Student: The binder covers a largely helical face of a bacterial bAvd-like domain-containing protein.

The target is: MKYPKIERYSLGQMTQAKILELVECVLTASSTPERSRVEILFRASALLDLVKLQIRLGYEVQALNEKYYLTLQTKLQEIGKMLGGWIKTTTKGAR

The starting minibinder is: NILEALMYLLIIVALGILEAIEEYLEEELEEGEDSEEIEEILEEIKKKRKKFRKKFKKFKKKNLQ

The predicted pose of the binder on its target:
């Protein structure tokens, strides 16, 4: 049985689906009035946290080598900093 | 500005995940196990990578002009 191989691909597909949801949230936030944008940005942040977990799981089950793991986590952290800044700016504007 | 930077990073991550999966599956294919199933999955991944690159190109043109 080759379940680890198929399970690793399935985890990759699930992670891609969450990235697409995150892209949709970012696009929706960009077209949403600032006073209503915070909730969408919080959802985007939650999706990002899930993606970070899925990438860590991929590394732990050896579906990602160390090179890809480190590169992807670095980019995800950069995205997190940008989302956090956007939430901060949006929260200030929403007062 | 922030939308452009976020979309750029998100597309890089999406392409990176697909590339990592593709490299993993290519190594399994060289081991000769379940080659027909793996080849179908690799073809699907290549289609997804092409689709993401096309979307990124389209996004860049629309949002950088």
């Amino acid at each position: 049985m080759k379940y680890p191989k198929i399970e690793r691909y399935s985890l990759g597909q699930m992670t891609q689906a969450k990235i697409l949801e995150l892209v949709e949230c970012v696009l929706t936030a960009s077209s949403t009035p600032e006073r209503s944008r915070v909730e969408i940005l919080f959802r985007a942040s939650a999706l990002l946290d899930l993606v970070k977990l899925q990438i860590r799981l991929g590394y732990e089950v050896q579906a990602l080598n160390e090179k890809y793991y480190l590169t992807l986590q670095t980019k995800l952290q950069e995205i997190g900093k940008m989302l956090g800044g956007w939430i901060k700016t949006t929260t200030k504007g929403a007062r | 500005n922030i939308l452009e930077a976020l979309m750029y990073l998100l597309i890089i991550v999406a392409l990176g995940i697909l590339e990592a999966i593709e490299e993993y599956l290519e190594e399994e294919l060289e081991e000769g196990e379940d080659s027909e199933e793996i080849e179908e999955i690799l073809e699907e991944i290549k289609k997804k990578r092409k689709k993401f690159r096309k979307k990124f190109k389209k996004f860049k043109k629309k949002n950088l002009q």

What does that surface look like?

Tutor: Target V23, V26, I79, M82 and W86 form a hydrophobic patch, while K5, R8, Y9 and Q16 line a more polar stretch. The binder's first helix spans both, and its second reaches the polar end. Every structure and outcome here comes from computation, not measurement. Each mutant is compared with the parent, the best design so far.

Student: Does L9->I cost us anything in binding?

Tutor: No cost; predicted binding holds. This first-helix position keeps target I79 and trades E78 for K75 and M82, apparently an even exchange. The parent keeps leucine.

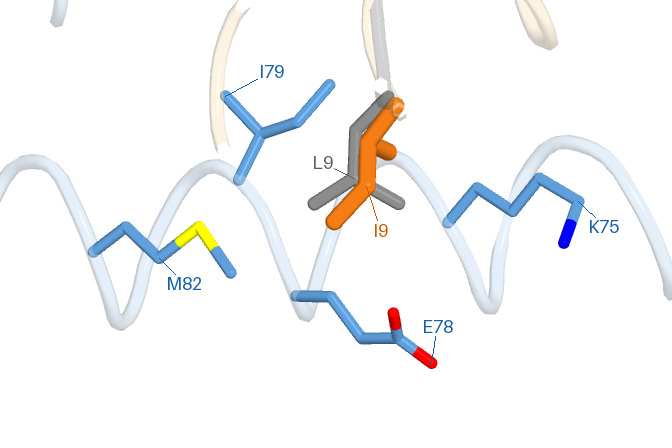
L9->I beside target K75, E78, I79 and M82, with the old side chain gray, the new orange and target residues blue. These views use one predicted model apiece and draw its polar contacts as dashes; the text goes by what most predictions agree on, which may be fewer bonds.

Student: What does L10->E + Y24->I + D34->E do to affinity?

Tutor: Lowers it in the prediction, and no reliable placement emerges. In the parent, L10 nestles among target L22, V23, V26 and I79, Y24 hydrogen-bonds to target R8, and loop residue D34 has no stable partner. Burying a charge is a plausible cause, though it isn't tested alone.

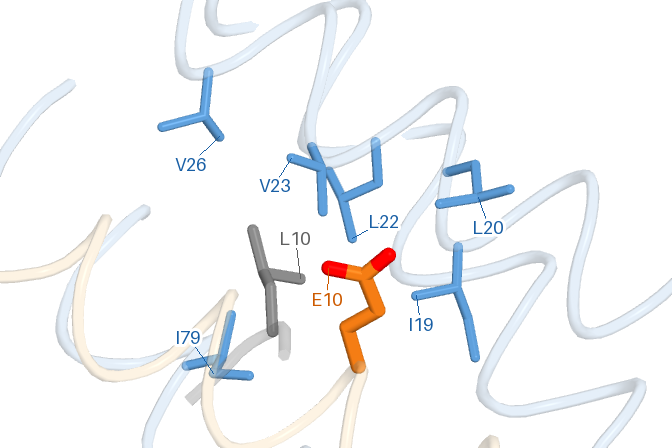
L10->E with target L22, V23, V26 and I79.

Student: Tell me what G16->E does to affinity.

Tutor: Raises it, as modelled. Glycine only grazes target Y68 and L72. Glutamate reaches from the first helix to lie against target L72 and K75, hydrogen-bonding to T71 and forming a salt bridge with K75. An acid seems to suit that lysine, and the mutation is kept.

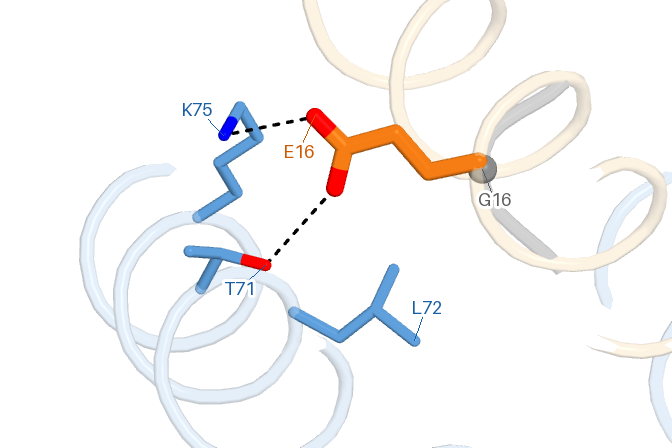
G16->E with target T71, L72 and K75.

Student: Does I17->N make the binder less effective?

Tutor: No, it is predicted to bind better. Isoleucine touches target Q16, I19, I55 and L72. Asparagine keeps I19, meets T15, and hydrogen-bonds to target Q16 and the backbone of G12. Satisfying those polar groups probably outweighs the lost hydrophobic contact. N17 joins the parent.

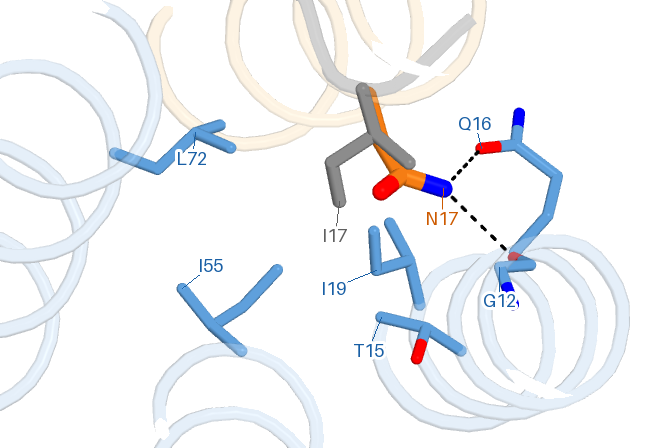
I17->N with target G12, T15, Q16, I19, I55 and L72.

Student: Does I41->M + I45->T cost us any binding?

Tutor: No, it gains predicted binding. Both second-helix isoleucines rest on target Y9. The longer methionine spans target I6 and Y9, while threonine's hydroxyl bonds to Q13. Binder E44 and K48 also gain hydrogen bonds, to target Y9 and Q13 respectively. Both mutations carry forward, their contributions unresolved.

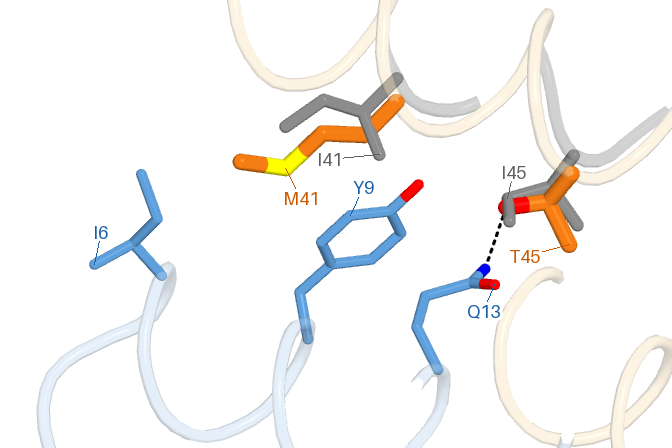
I41->M + I45->T with target I6, Y9 and Q13.

Student: What does L3->W do to affinity?

Tutor: Nothing meaningful; computed affinity holds steady. Near the binder's N-terminus, tryptophan keeps target S30 and adds W86, but neighbouring contacts are both gained and lost. The parent stays.

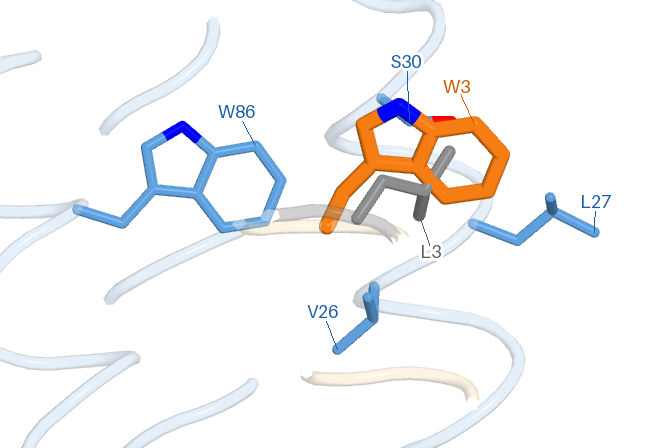
L3->W with target V26, L27, S30 and W86.

Student: Tell me how I12->L + L18->V + E28->L affects affinity.

Tutor: It is predicted to fall. The first two positions still touch target K75 and Q16, but L28 cannot make glutamate's salt bridges to target K5 and R8. Binder Y24 and E44 lose hydrogen bonds too. Lost charge pairing may contribute, and the mutant is dropped.

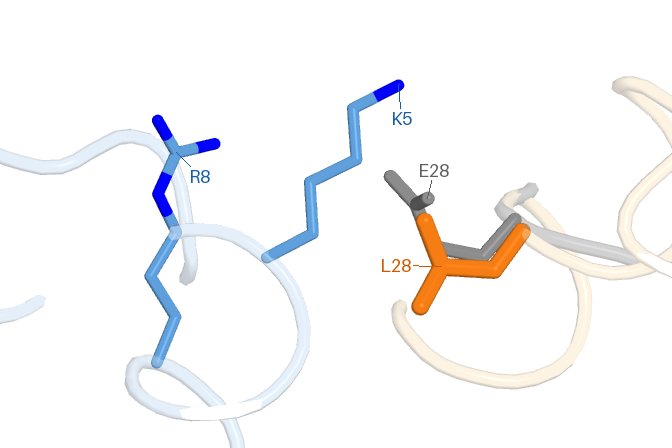
E28->L with target K5 and R8.

Student: Does I21->L + E37->L + I38->L render the binder less effective?

Tutor: Yes, less effective in the prediction. L21 keeps target Y9 and G12 but loses Q13; L37 settles onto target I6, while L38 leaves target K5. Hydrogen bonds from binder E23, E44 and T45 disappear, suggesting that changes in hydrophobic shape can disturb polar contacts elsewhere.

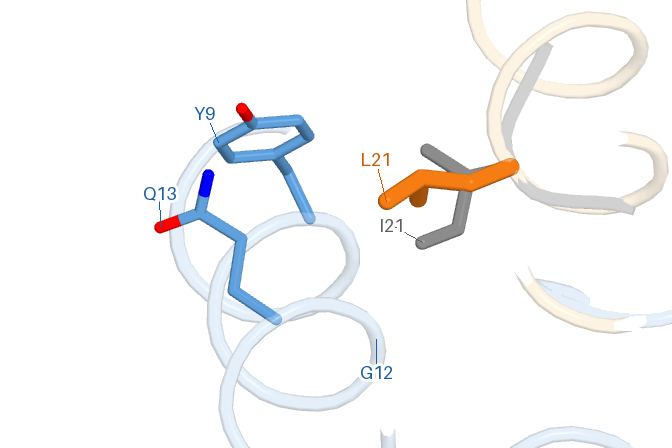
I21->L with target Y9, G12 and Q13.

Student: Is there a binding cost to M7->E + L18->A + A20->S?

Tutor: Yes, a large predicted loss, and the binder sits differently. Position 7 leaves target V23 and L27, position 18 leaves target Q16, and position 20 swaps target Y68 for a hydrogen bond to T89. A charge facing the hydrophobic patch may be responsible, but the mutations aren't separated.

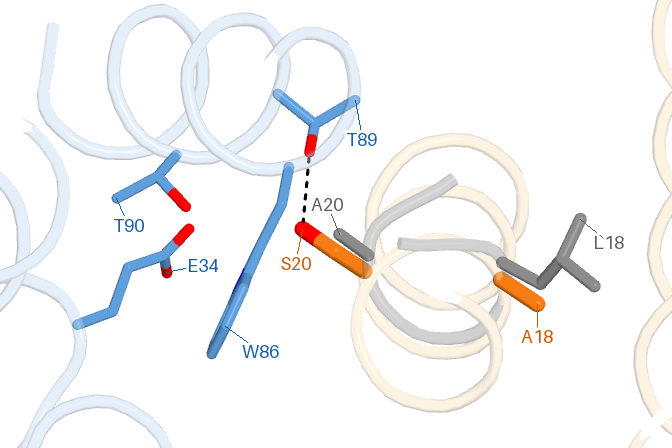
A20->S + L18->A with target E34, W86, T89 and T90, the old binder overlaid on the new pose.

Student: What does F52->L do to affinity?

Tutor: Raises it, by the prediction. Phenylalanine on the second helix leans on target L20, whereas leucine merely brushes Q16. The contacts don't explain the gain, but L52 is carried forward.

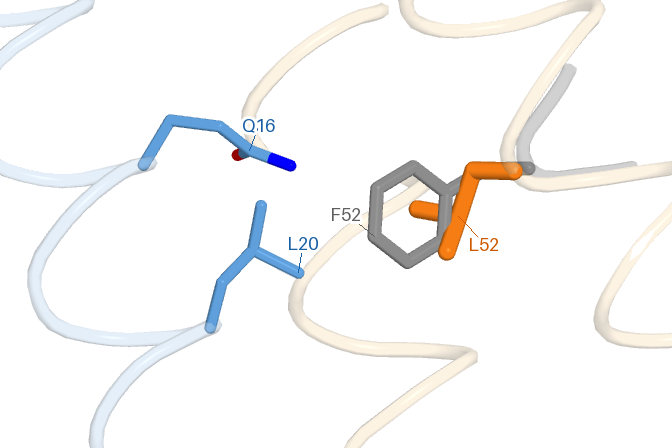
F52->L with target Q16 and L20.

Student: Tell me what E16->R + E19->Y does to affinity.

Tutor: Leaves it about unchanged, as computed. Arginine gives up the salt bridge to target K75 and the hydrogen bond to T71, but lies along T71 and L72. Tyrosine, like glutamate, touches target Y68. The bridge seems dispensable in this combination, and the parent stands.

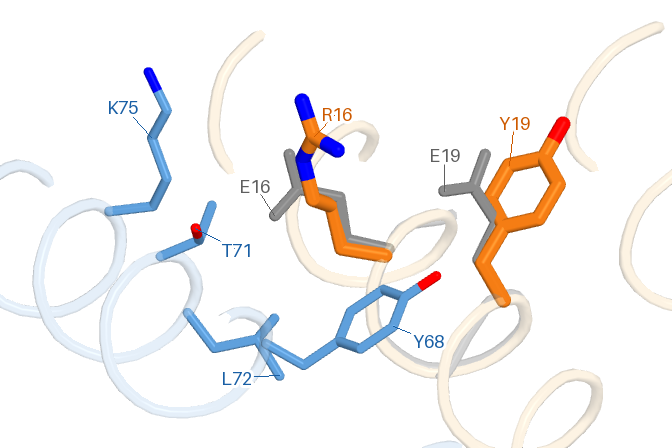
E16->R + E19->Y with target Y68, T71, L72 and K75.

Student: Does A14->T + Y24->F make binding less effective?

Tutor: Yes, far less in the prediction, with the binder repositioned. Threonine hydrogen-bonds to target Q16, as alanine's backbone does in the parent, while phenylalanine loses tyrosine's hydrogen bond and contact with target R8. Crowding at position 14 could matter, as could the missing hydroxyl.

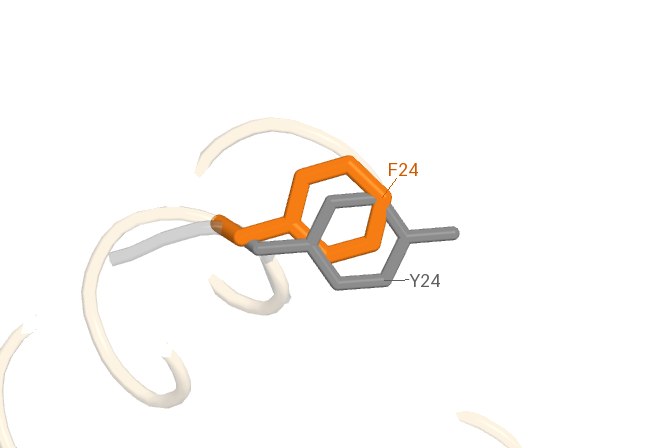
Y24->F, the old binder overlaid on the new pose, with no target residue near enough to draw.

Student: Does V13->L cost us anything?

Tutor: No cost; modelled binding holds. Leucine keeps target I19, L72 and L76 and exchanges K75 for I79, while binder E16 and D34 lose polar contacts. This hydrophobic site seems to accept either size. Valine remains in the parent.

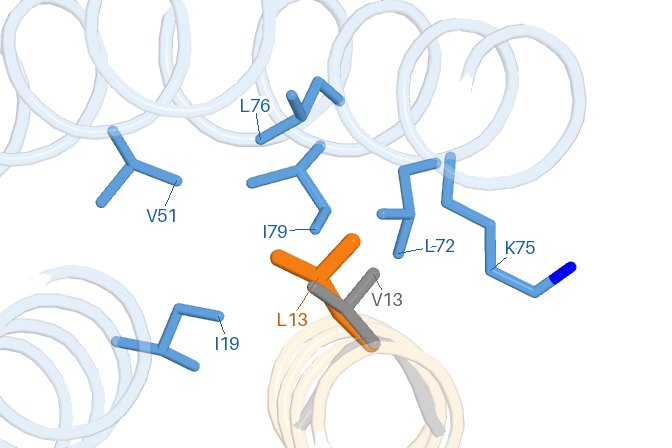
V13->L with target I19, L72, K75, L76 and I79.

Student: What does L10->E + N17->I + L18->A do to affinity?

Tutor: Lowers it sharply in the prediction, leaving no trustworthy arrangement to inspect. The mutations put a charge where L10 meets the hydrophobic patch, remove the amide that bonds to target G12 and Q16, and shorten a side chain resting on that glutamine. Any of these could hurt.

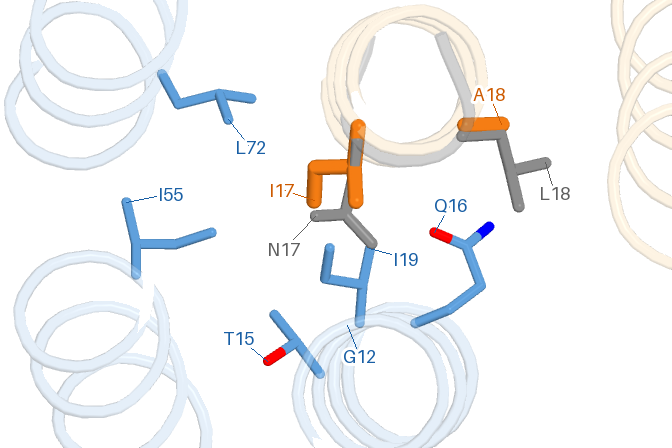
N17->I + L18->A near target G12, Q16 and I19, the mutant overlaid on the parent's pose.

Student: Tell me what L3->W + V13->L + Y24->F does to affinity.

Tutor: Raises it, as modelled, and all three are kept. W3 adds target L27 and W86, and L13 adds target I79. F24 gives up the hydrogen bond to target R8 but lies against K5, R8 and Y9. The first two are neutral alone in earlier parents, so the gain may come from F24 or the combination. The hydroxyl looks dispensable, which casts suspicion on A14->T in that earlier pair.

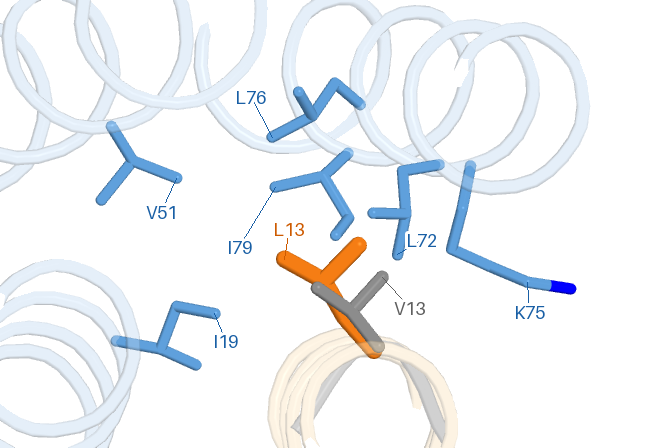
V13->L among target I19, L72, K75, L76 and I79.

Student: Does A14->K + N17->I + E23->D render the binder less effective?

Tutor: Yes, predicted binding weakens. Lysine adds contacts with target Q16 and I19, and aspartate hydrogen-bonds to target Y68 instead of N65. Isoleucine trades asparagine's bonds to target G12 and Q16 for contact with I55 and L72. That reverses an earlier gain, making it a likely contributor.

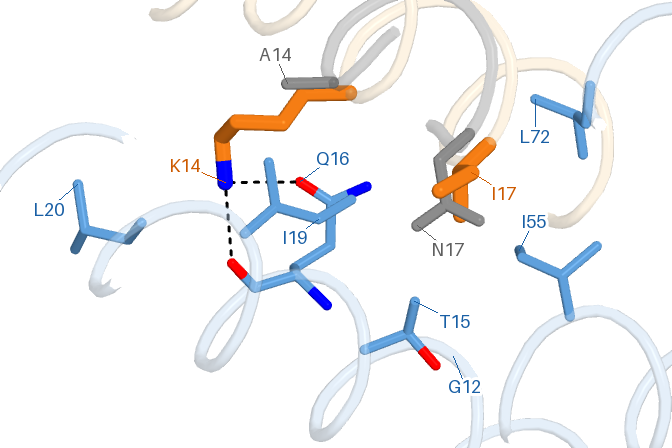
N17->I + A14->K with target G12, Q16, I19, I55 and L72.

Student: Does E4->V + L6->I + S35->V cost us binding?

Tutor: No, it gains in the prediction, and the mutant becomes the parent. Binder I6 keeps target V26, M82 and W86 but loses I79 and L83. Positions 4 and 35 have no lasting target contact before or after, so the contacts leave this gain unexplained.

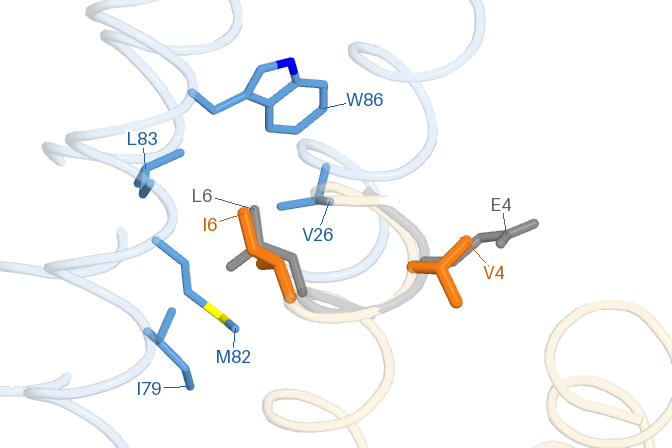
L6->I + E4->V with target V26, I79, M82, L83 and W86.

Student: Which design is best overall?

Tutor: That one, with far better predicted binding than the start. It carries L3->W + E4->V + L6->I + V13->L + G16->E + I17->N + Y24->F + S35->V + I41->M + I45->T + F52->L.

Its sequence is: NIWVAIMYLLIILALENLEAIEEFLEEELEEGEDVEEIEEMLEETKKKRKKLRKKFKKFKKKNLQ

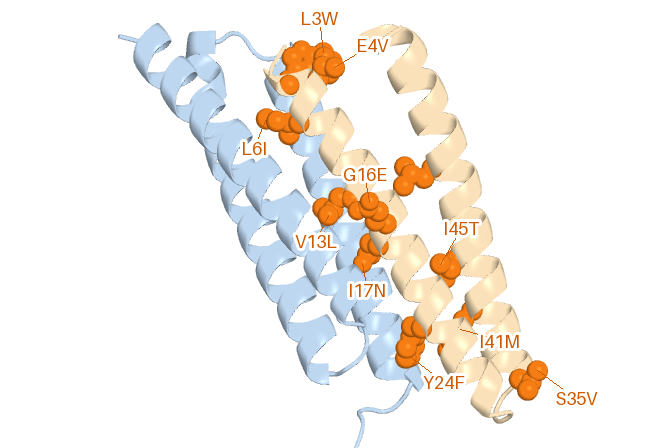
The final complex, target pale blue and binder pale orange, with side chains that differ from the start as orange spheres.

Student: So what does this target want from a binder?

Tutor: The predictions favor hydrophobic side chains at binder positions 2, 3, 6, 7, 9, 10 and 13, covering the patch around target V26, I79 and W86. Mid-helix, they favor a small residue at 14, a long side chain such as glutamate over glycine at 16, and asparagine at 17 to bond with target G12 and Q16.

At the polar end, they favor binder I21, F24 and M41 around target Y9, an acid at 28 near target K5 and R8, and hydrogen-bonding groups at 44, 45 and 48 for target Y9 and Q13. Leucine is preferred to phenylalanine at binder position 52.

They argue against acids at binder positions 7 and 10, extra bulk at 14, shortening L18 and removing the charge at 28, though each of those warnings rests on mutants with several changes.